Reading the interface of a minibinder against a Nocardia oxidoreductase

The surface covered by the binder ran from a helical stretch of the target, across a short strand, to a loop carrying a tryptophan. It offered proline, leucine and aromatic side chains for packing, with polar groups alongside them on the helix. The target was an LLM class flavin-dependent oxidoreductase from Nocardia, possibly just one domain of it, and the binder was an 87-residue minibinder. All structures and outcomes here were computed rather than measured, so real binding may differ.

Target sequence: MTPTAFGWIDHEVSTAPEWDAAQLARFARHLGYRMVWPDERSVLPVADQARAAGADVVILPAPEHLGPLELNRVMHVADVEVLRPRLSFARWHSAGAAR

Starting binder: MSIKDLENMSIEDLTKIAIKAVEYGYVYGFDAEDIYEATVKKLERSGVPDEAGDLLLNILKDAIDGKLSKDEALYLLRMLYKELKKQ

Co-folded model of the target and the binder:
Amino acid sequence: MTPTAFGWIDHEVSTAPEWDAAQLARFARHLGYRMVWPDERSVLPVADQARAAGADVVILPAPEHLGPLELNRVMHVADVEVLRPRLSFARWHSAGAAR
Amino acid sequence: MSIKDLENMSIEDLTKIAIKAVEYGYVYGFDAEDIYEATVKKLERSGVPDEAGDLLLNILKDAIDGKLSKDEALYLLRMLYKELKKQ
């Protein structure tokens, strides 16, 4: 089964959202991920959207696209990859116990 | 300053101290593991969910276990601290 990447771009942060989207898609393609994008009309938190998409990773153009508390919630669900600067965060170790 | 004093500090102040401990190896005689344990006890005693506290613990745990580099841990801690200062 092909792993899933969930692309996340905060349009308040991005100055070039189409360029950012192309960069994330290129990253996902090169690493063999199936790319999924959020529904722009969704009001759900990013972590809930990533979980519903079955994301193995959430990919961001830069760390500023998620606040630290949103990032914490995402990292309970999926790994996080950031392009600029290049950062790679493994999901938090909380699997296996009901919480 | 004692371990008990750490347990009574705010998550904002614990995050500030955690930055110094990760950056310099220790602060006030405490290392990152000491700050982690104090934060665990603080949150267990309160019994109330604390998202900033949860993030602080997760960063420290992975830094201690070597799953985050020093620079990665500092990056995340500084993001958290900046967020807490806005409140």

The binder worked mainly through two helices. Helix 4 faced the target's P68, L69, N72, R73, H76 and W92, while helix 5 lay against the target's P63, P68 and F89. Each design was made from the baseline, meaning the best design up to that point, and compared with it. Mutations were always in the binder.

The first design combined A52→S, Y75→F, L80→I and E83→K. Binder Y75 and E83 had rested on target P63 and P68 respectively, while A52 grazed target L69 and L80 grazed target P68. It ranked far lower than the start. No reliable placement on the target emerged, so the contacts could not explain the drop.

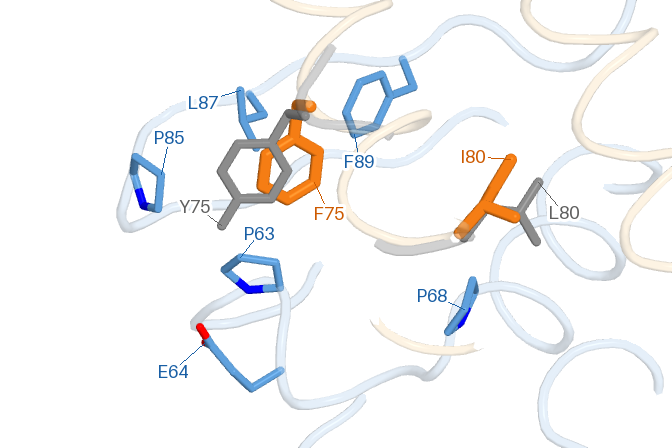
Y75→F and L80→I are shown near target P63, P68 and F89, with old side chains gray, new ones orange and target residues blue. These views use one predicted model apiece and draw its polar contacts as dashes; the description keeps to bonds found in a majority of the models.

Next came I59→K and L80→I, at positions that had only brushed target W92 and P68. This design ranked far lower, with no dependable model of the complex. The original hydrophobic residues may have supported the binder's own fold, although neither mutation was tested alone.

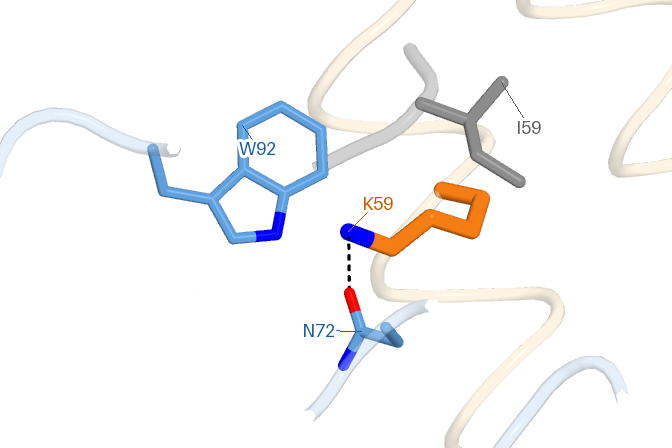
I59→K is shown with target N72 and W92.

Another design carried E51→D, N58→D, D62→E and L80→R. Binder E51 had formed a salt bridge with target R73, N58 had hydrogen-bonded to target N72, both N58 and D62 had touched target W92, and L80 lay near target P68. The result ranked far lower, and its position on the target was uncertain. Aspartate has less reach than glutamate and lacks asparagine's donor group, so the polar pairings may have suffered.

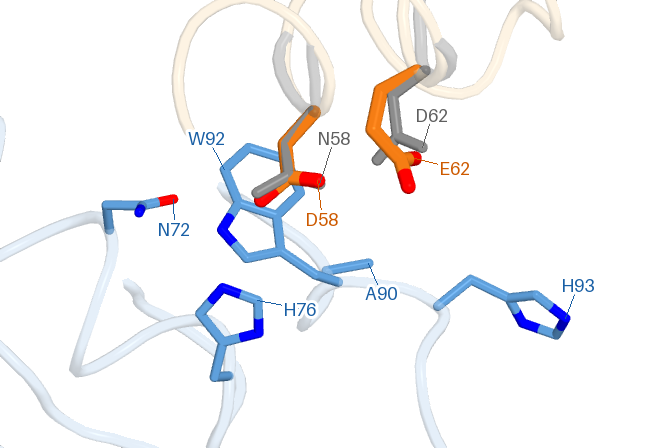
N58→D and D62→E are laid onto the baseline pose beside target N72, H76 and W92.

E51→M, D54→T, L68→W and L76→F were tried together. Binder E51 had paired with target R73, D54 had hydrogen-bonded to target N72 and H76, and both leucines had leaned on target F89. The combination ranked far lower and could not be placed with confidence. Lost polar partners and crowding by the larger rings were both plausible causes.

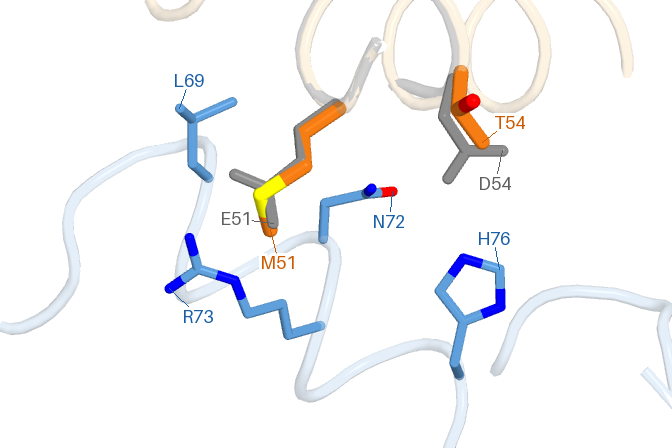
E51→M and D54→T are laid onto the baseline pose beside target L69, N72, R73 and H76.

D54→L and E83→V exchanged acidic side chains for hydrophobic ones, where the aspartate had bonded to target N72 and H76 and the glutamate had lain against target P68. The pair ranked far lower, leaving no trustworthy arrangement to inspect. A leucine side chain cannot accept hydrogen bonds, which may have contributed.

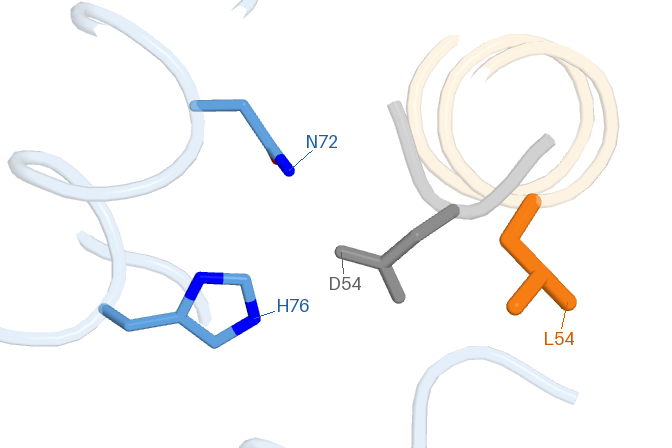
D54→L is shown with target N72 and H76.

The following design brought together D54→Q, L55→F, N58→D and E83→N. Binder L55 had sat among target P68, N72 and W92, with D54 and N58 both bonding to target N72 and E83 touching target P68. It ranked far lower. The prediction settled on no clear complex, perhaps because both hydrogen-bonding partners of target N72 had changed at once.

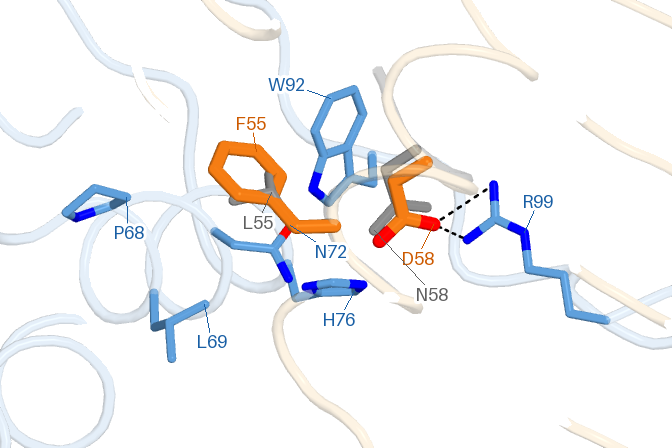
L55→F and N58→D are shown with target P68, N72, H76 and W92.

In the set A52→P, L68→K, L76→A and E83→N, the old alanine had skimmed target L69, the leucines had met target F89, and the glutamate had met target P68. The design ranked far lower and had no reliable pose. Proline tends to break a helix, and removing the leucines probably weakened the hydrophobic face, but these effects could not be separated.

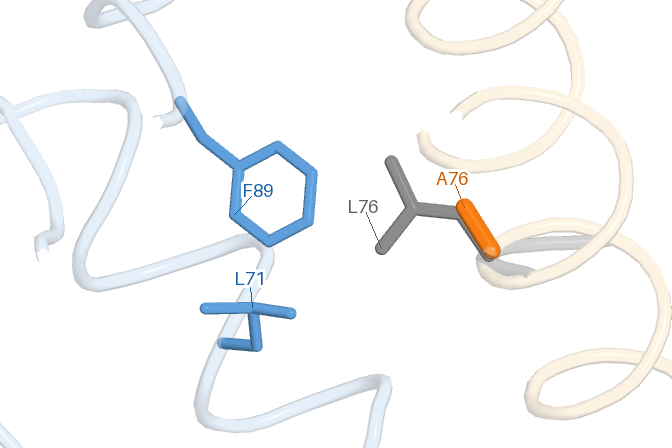
L76→A is laid onto the baseline pose beside target L71 and F89.

D54→F and L68→F put aromatic rings in place of the aspartate bonded to target N72 and H76 and the loop leucine on target F89. This design ranked lower than the baseline. Binder F54 now lay against target A98 and R99, F68 touched target F89 and W92, and N58 gained a hydrogen bond to the backbone of target A98. The added contacts apparently did not make up for the aspartate's hydrogen bonds.

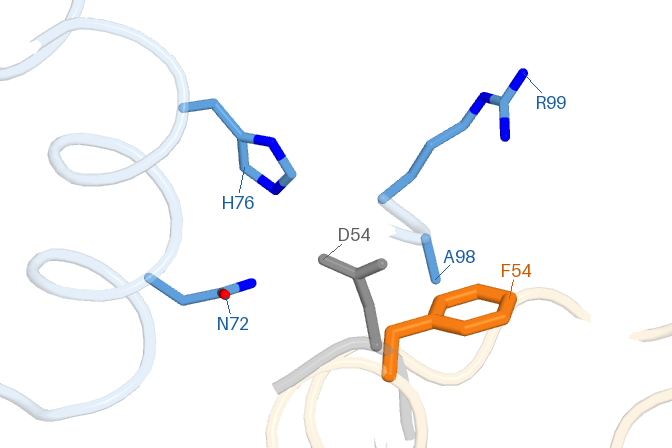
D54→F is shown with target N72, H76, A98 and R99.

L55→F and M79→Y also introduced rings. The leucine had touched target P68, N72 and W92, and the methionine had touched target P68. The pair ranked higher and became the baseline, so both mutations were carried forward. Binder F55 kept the leucine's partners, while Y79 spread over target G67, P68 and L71 and hydrogen-bonded to the backbone of target L66. Aromatic faces pack well against proline, and tyrosine adds a hydroxyl that can bond to exposed backbone, which likely suited this patch. Neither mutation could be credited alone.

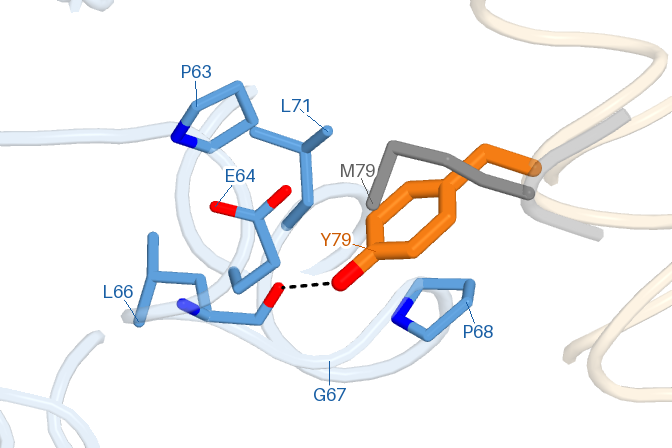
M79→Y is shown with target L66, G67, P68 and L71.

On this baseline, K67→Q and L76→I altered a loop lysine that grazed target H93 and the leucine against target F89. The design ranked far lower. Binder Q67 rested on target H93 and I76 still reached target F89, but D54 lost its hydrogen bonds to target N72 and H76, and Y79 lost touch with target L71. Isoleucine branches closer to the backbone than leucine, and the different shape may have shifted how the whole binder sat.

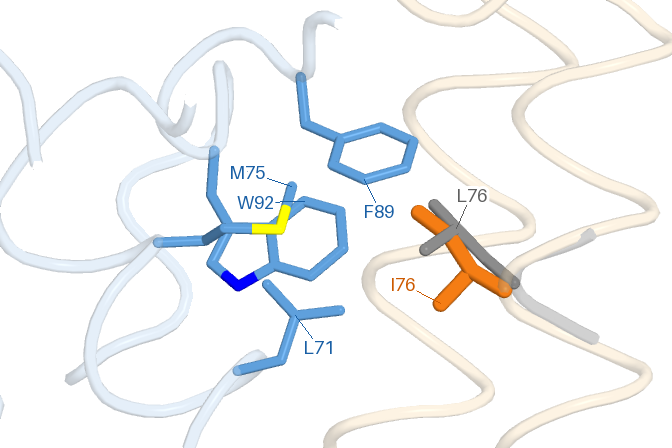
L76→I is shown with target L71, M75, F89 and W92.

The next mutations were E51→R, D54→E, F55→L and D62→S, all on helix 4. Binder E51 had paired with target R73, D54 with target N72 and H76, and both F55 and D62 had touched target W92. Together they ranked far lower. Binder L55 and S62 kept their predecessors' partners, but R51 retained only packing on target L69, E54 hardly engaged target N72 and H76, and Y79 left target L71. A new contact between binder K67 and target H93 did not compensate. Likely causes were a positive charge facing the target's arginine and an acid too long for the aspartate's bonding geometry.

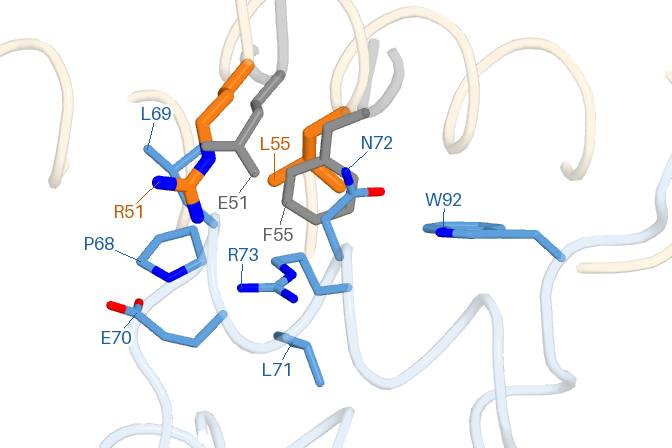
F55→L and E51→R are shown with target P68, L69, N72, R73 and W92.

Y36→W, V40→A, E72→N and E83→Y came as a group. The first two positions, on helix 3, had no consistent contact with the target, whereas binder E72 had touched target F89 and E83 target P68. Ranking higher, this design became the baseline with all four mutations retained. The binder's new N72 hydrogen-bonded to the backbone of target S88 while staying on target F89, and Y83 covered target P68 and L69. Binder D62 also gained a bond to the backbone of target H93, and K67 settled against that histidine. A short amide beside the strand and a broad ring over the helix could both have helped. Binder W36 and A40 still made no steady contact, so any contribution from them was presumably indirect.

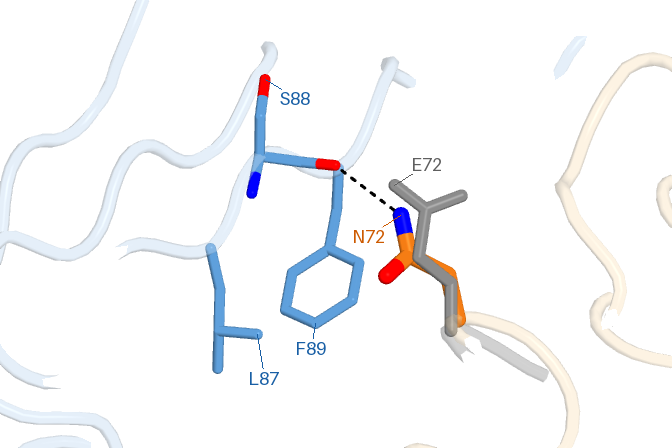
Binder E72→N is shown with target L87, S88 and F89.

E51→S, F55→R, I59→L and D62→Q returned to helix 4. In that order, the old residues had paired with target R73, nestled among target P68, N72 and W92, brushed target W92, and bonded to target H93. The design ranked far lower, and no credible complex was predicted. Placing a charge in the phenylalanine's largely nonpolar surroundings while removing the salt bridge was a possible explanation.

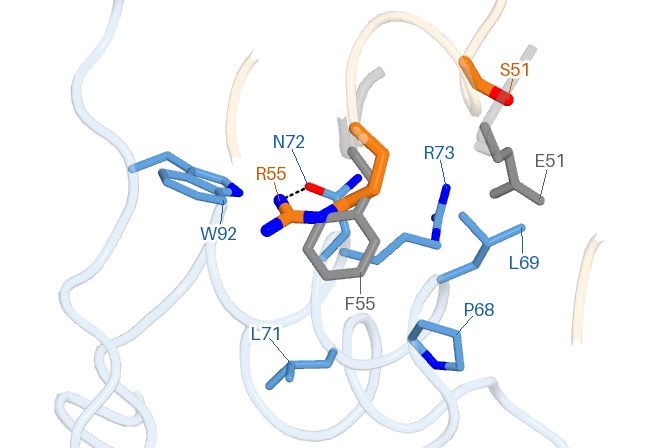
F55→R and E51→S are shown with target P68, L69, R73 and W92.

A hydrophobic set followed: E51→I, F55→V, D62→I and L68→M. It replaced the partner of target R73, the ring between target P68 and W92, the aspartate bonded to target H93, and a leucine that now only skimmed target W92. It ranked far lower. Binder I51 touched target L69, I62 target W92 and M68 target F89, but V55 reached only target N72. Binder D54 gave up its hydrogen bonds and met target R99, while N58 lost a bond it had made to target H76 in the baseline. Valine was probably too small to span its site, and nonpolar packing seemed a poor substitute for the polar network.

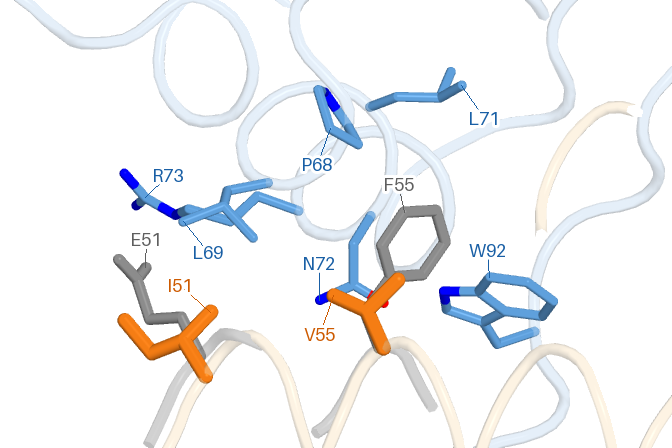
F55→V and E51→I are shown with target P68, L69, N72, R73 and W92.

Another design combined K67→H, N72→K, Y75→I and Y79→E. In the baseline, binder K67 touched target H93, binder N72 engaged target S88 and F89, Y75 covered target P63, L87 and F89, and Y79 met target L66, G67, P68 and L71. It ranked about level with the baseline and was not carried forward. Binder H67 hydrogen-bonded to target H93 and K72 preserved the strand contacts, whereas I75 kept only target L87 and E79 scarcely reached target P68. Gains may have offset losses, but in this combination neither replaced tyrosine was indispensable.

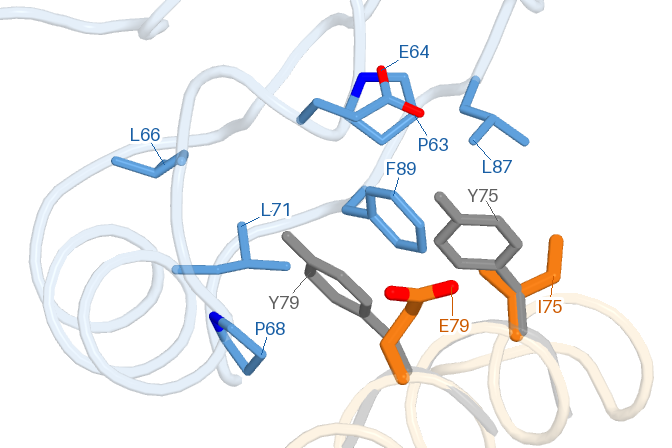
Y79→E and Y75→I are shown with target P63, L66, P68, L87 and F89.

L76→N and Y83→K changed the leucine on target F89 and the tyrosine over target P68 and L69. The pair ranked far lower, without a dependable placement. An amide and a charged chain were probably poor matches for these nonpolar surfaces.

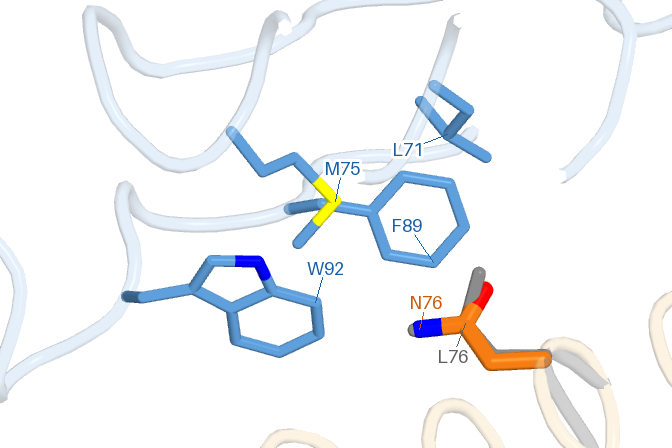
L76→N is laid onto the baseline pose beside target L71, M75, F89 and W92.

With D54→S, L76→M, L80→F and Y83→F, the residues replaced had respectively bonded to target N72 and H76, leaned on target F89, grazed target P68, and covered target P68 and L69. The design ranked far lower. Packing actually broadened, as binder M76 reached target M75, F89 and W92, F80 met target P68, and F83 kept the tyrosine's partners. However, binder S54 bonded to the backbone of target R99 instead, N58 lost its bond to target H76, and target H93 lost its bond with binder D62 and its contact with binder K67. Extra hydrophobic contact again appeared not to repay the loss of polar pairings.

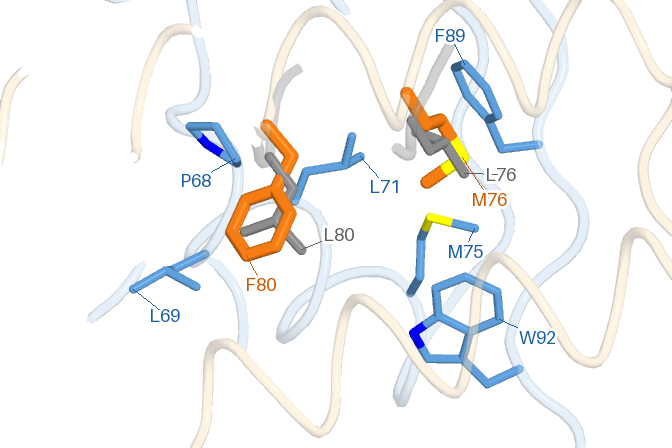
L76→M and L80→F are shown with target P68, M75, F89 and W92.

E51→K, L68→M, L76→D and Y79→S altered the partner of target R73, the leucines near target W92 and F89, and the tyrosine around target P68. This design ranked far lower, and its pose was unresolved. Lysine facing arginine and aspartate facing an aromatic patch were both likely liabilities.

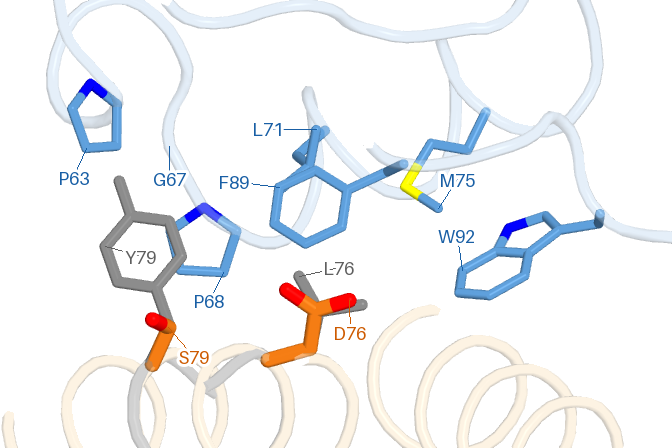
Y79→S and L76→D are laid onto the baseline pose beside target P68, L71, M75 and F89.

The best design overall carried Y36→W, V40→A, L55→F, E72→N, M79→Y and E83→Y. It ranked far higher than the start, and its interface was predicted with confidence.

Final binder: MSIKDLENMSIEDLTKIAIKAVEYGYVYGFDAEDIWEATAKKLERSGVPDEAGDFLLNILKDAIDGKLSKDNALYLLRYLYKYLKKQ

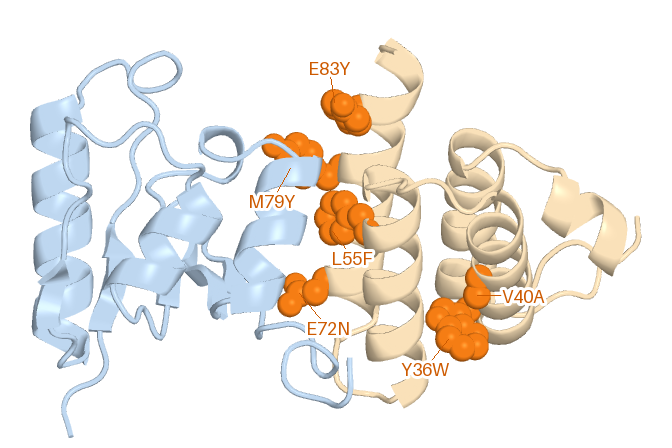
The final complex is shown with the target pale blue, the binder pale orange and side chains that differ from the start as orange spheres.

Against this target, the predictions favored a precisely fitted polar face on binder helix 4: E51 opposite target R73, D54 and N58 bonding to target N72 and H76, and D62 at the backbone of target H93. They also favored aromatic residues at binder positions 55, 79 and 83 around target P68, although F55 did not rescue a design with altered polar neighbors and Y79 was replaceable in one combination. Along the target's strand, the preference was for binder L76 against target F89 and a side chain at binder position 72 able to bond to the backbone of target S88, as asparagine and lysine both did.

The predictions disfavored a positive charge at binder position 51, a small or charged residue at 55, a polar residue at 76, and trading the hydrogen-bond network for hydrophobic bulk. Every design that changed binder E51, D54 or L76 ranked lower, even with conservative replacements, though each of those designs carried other mutations too.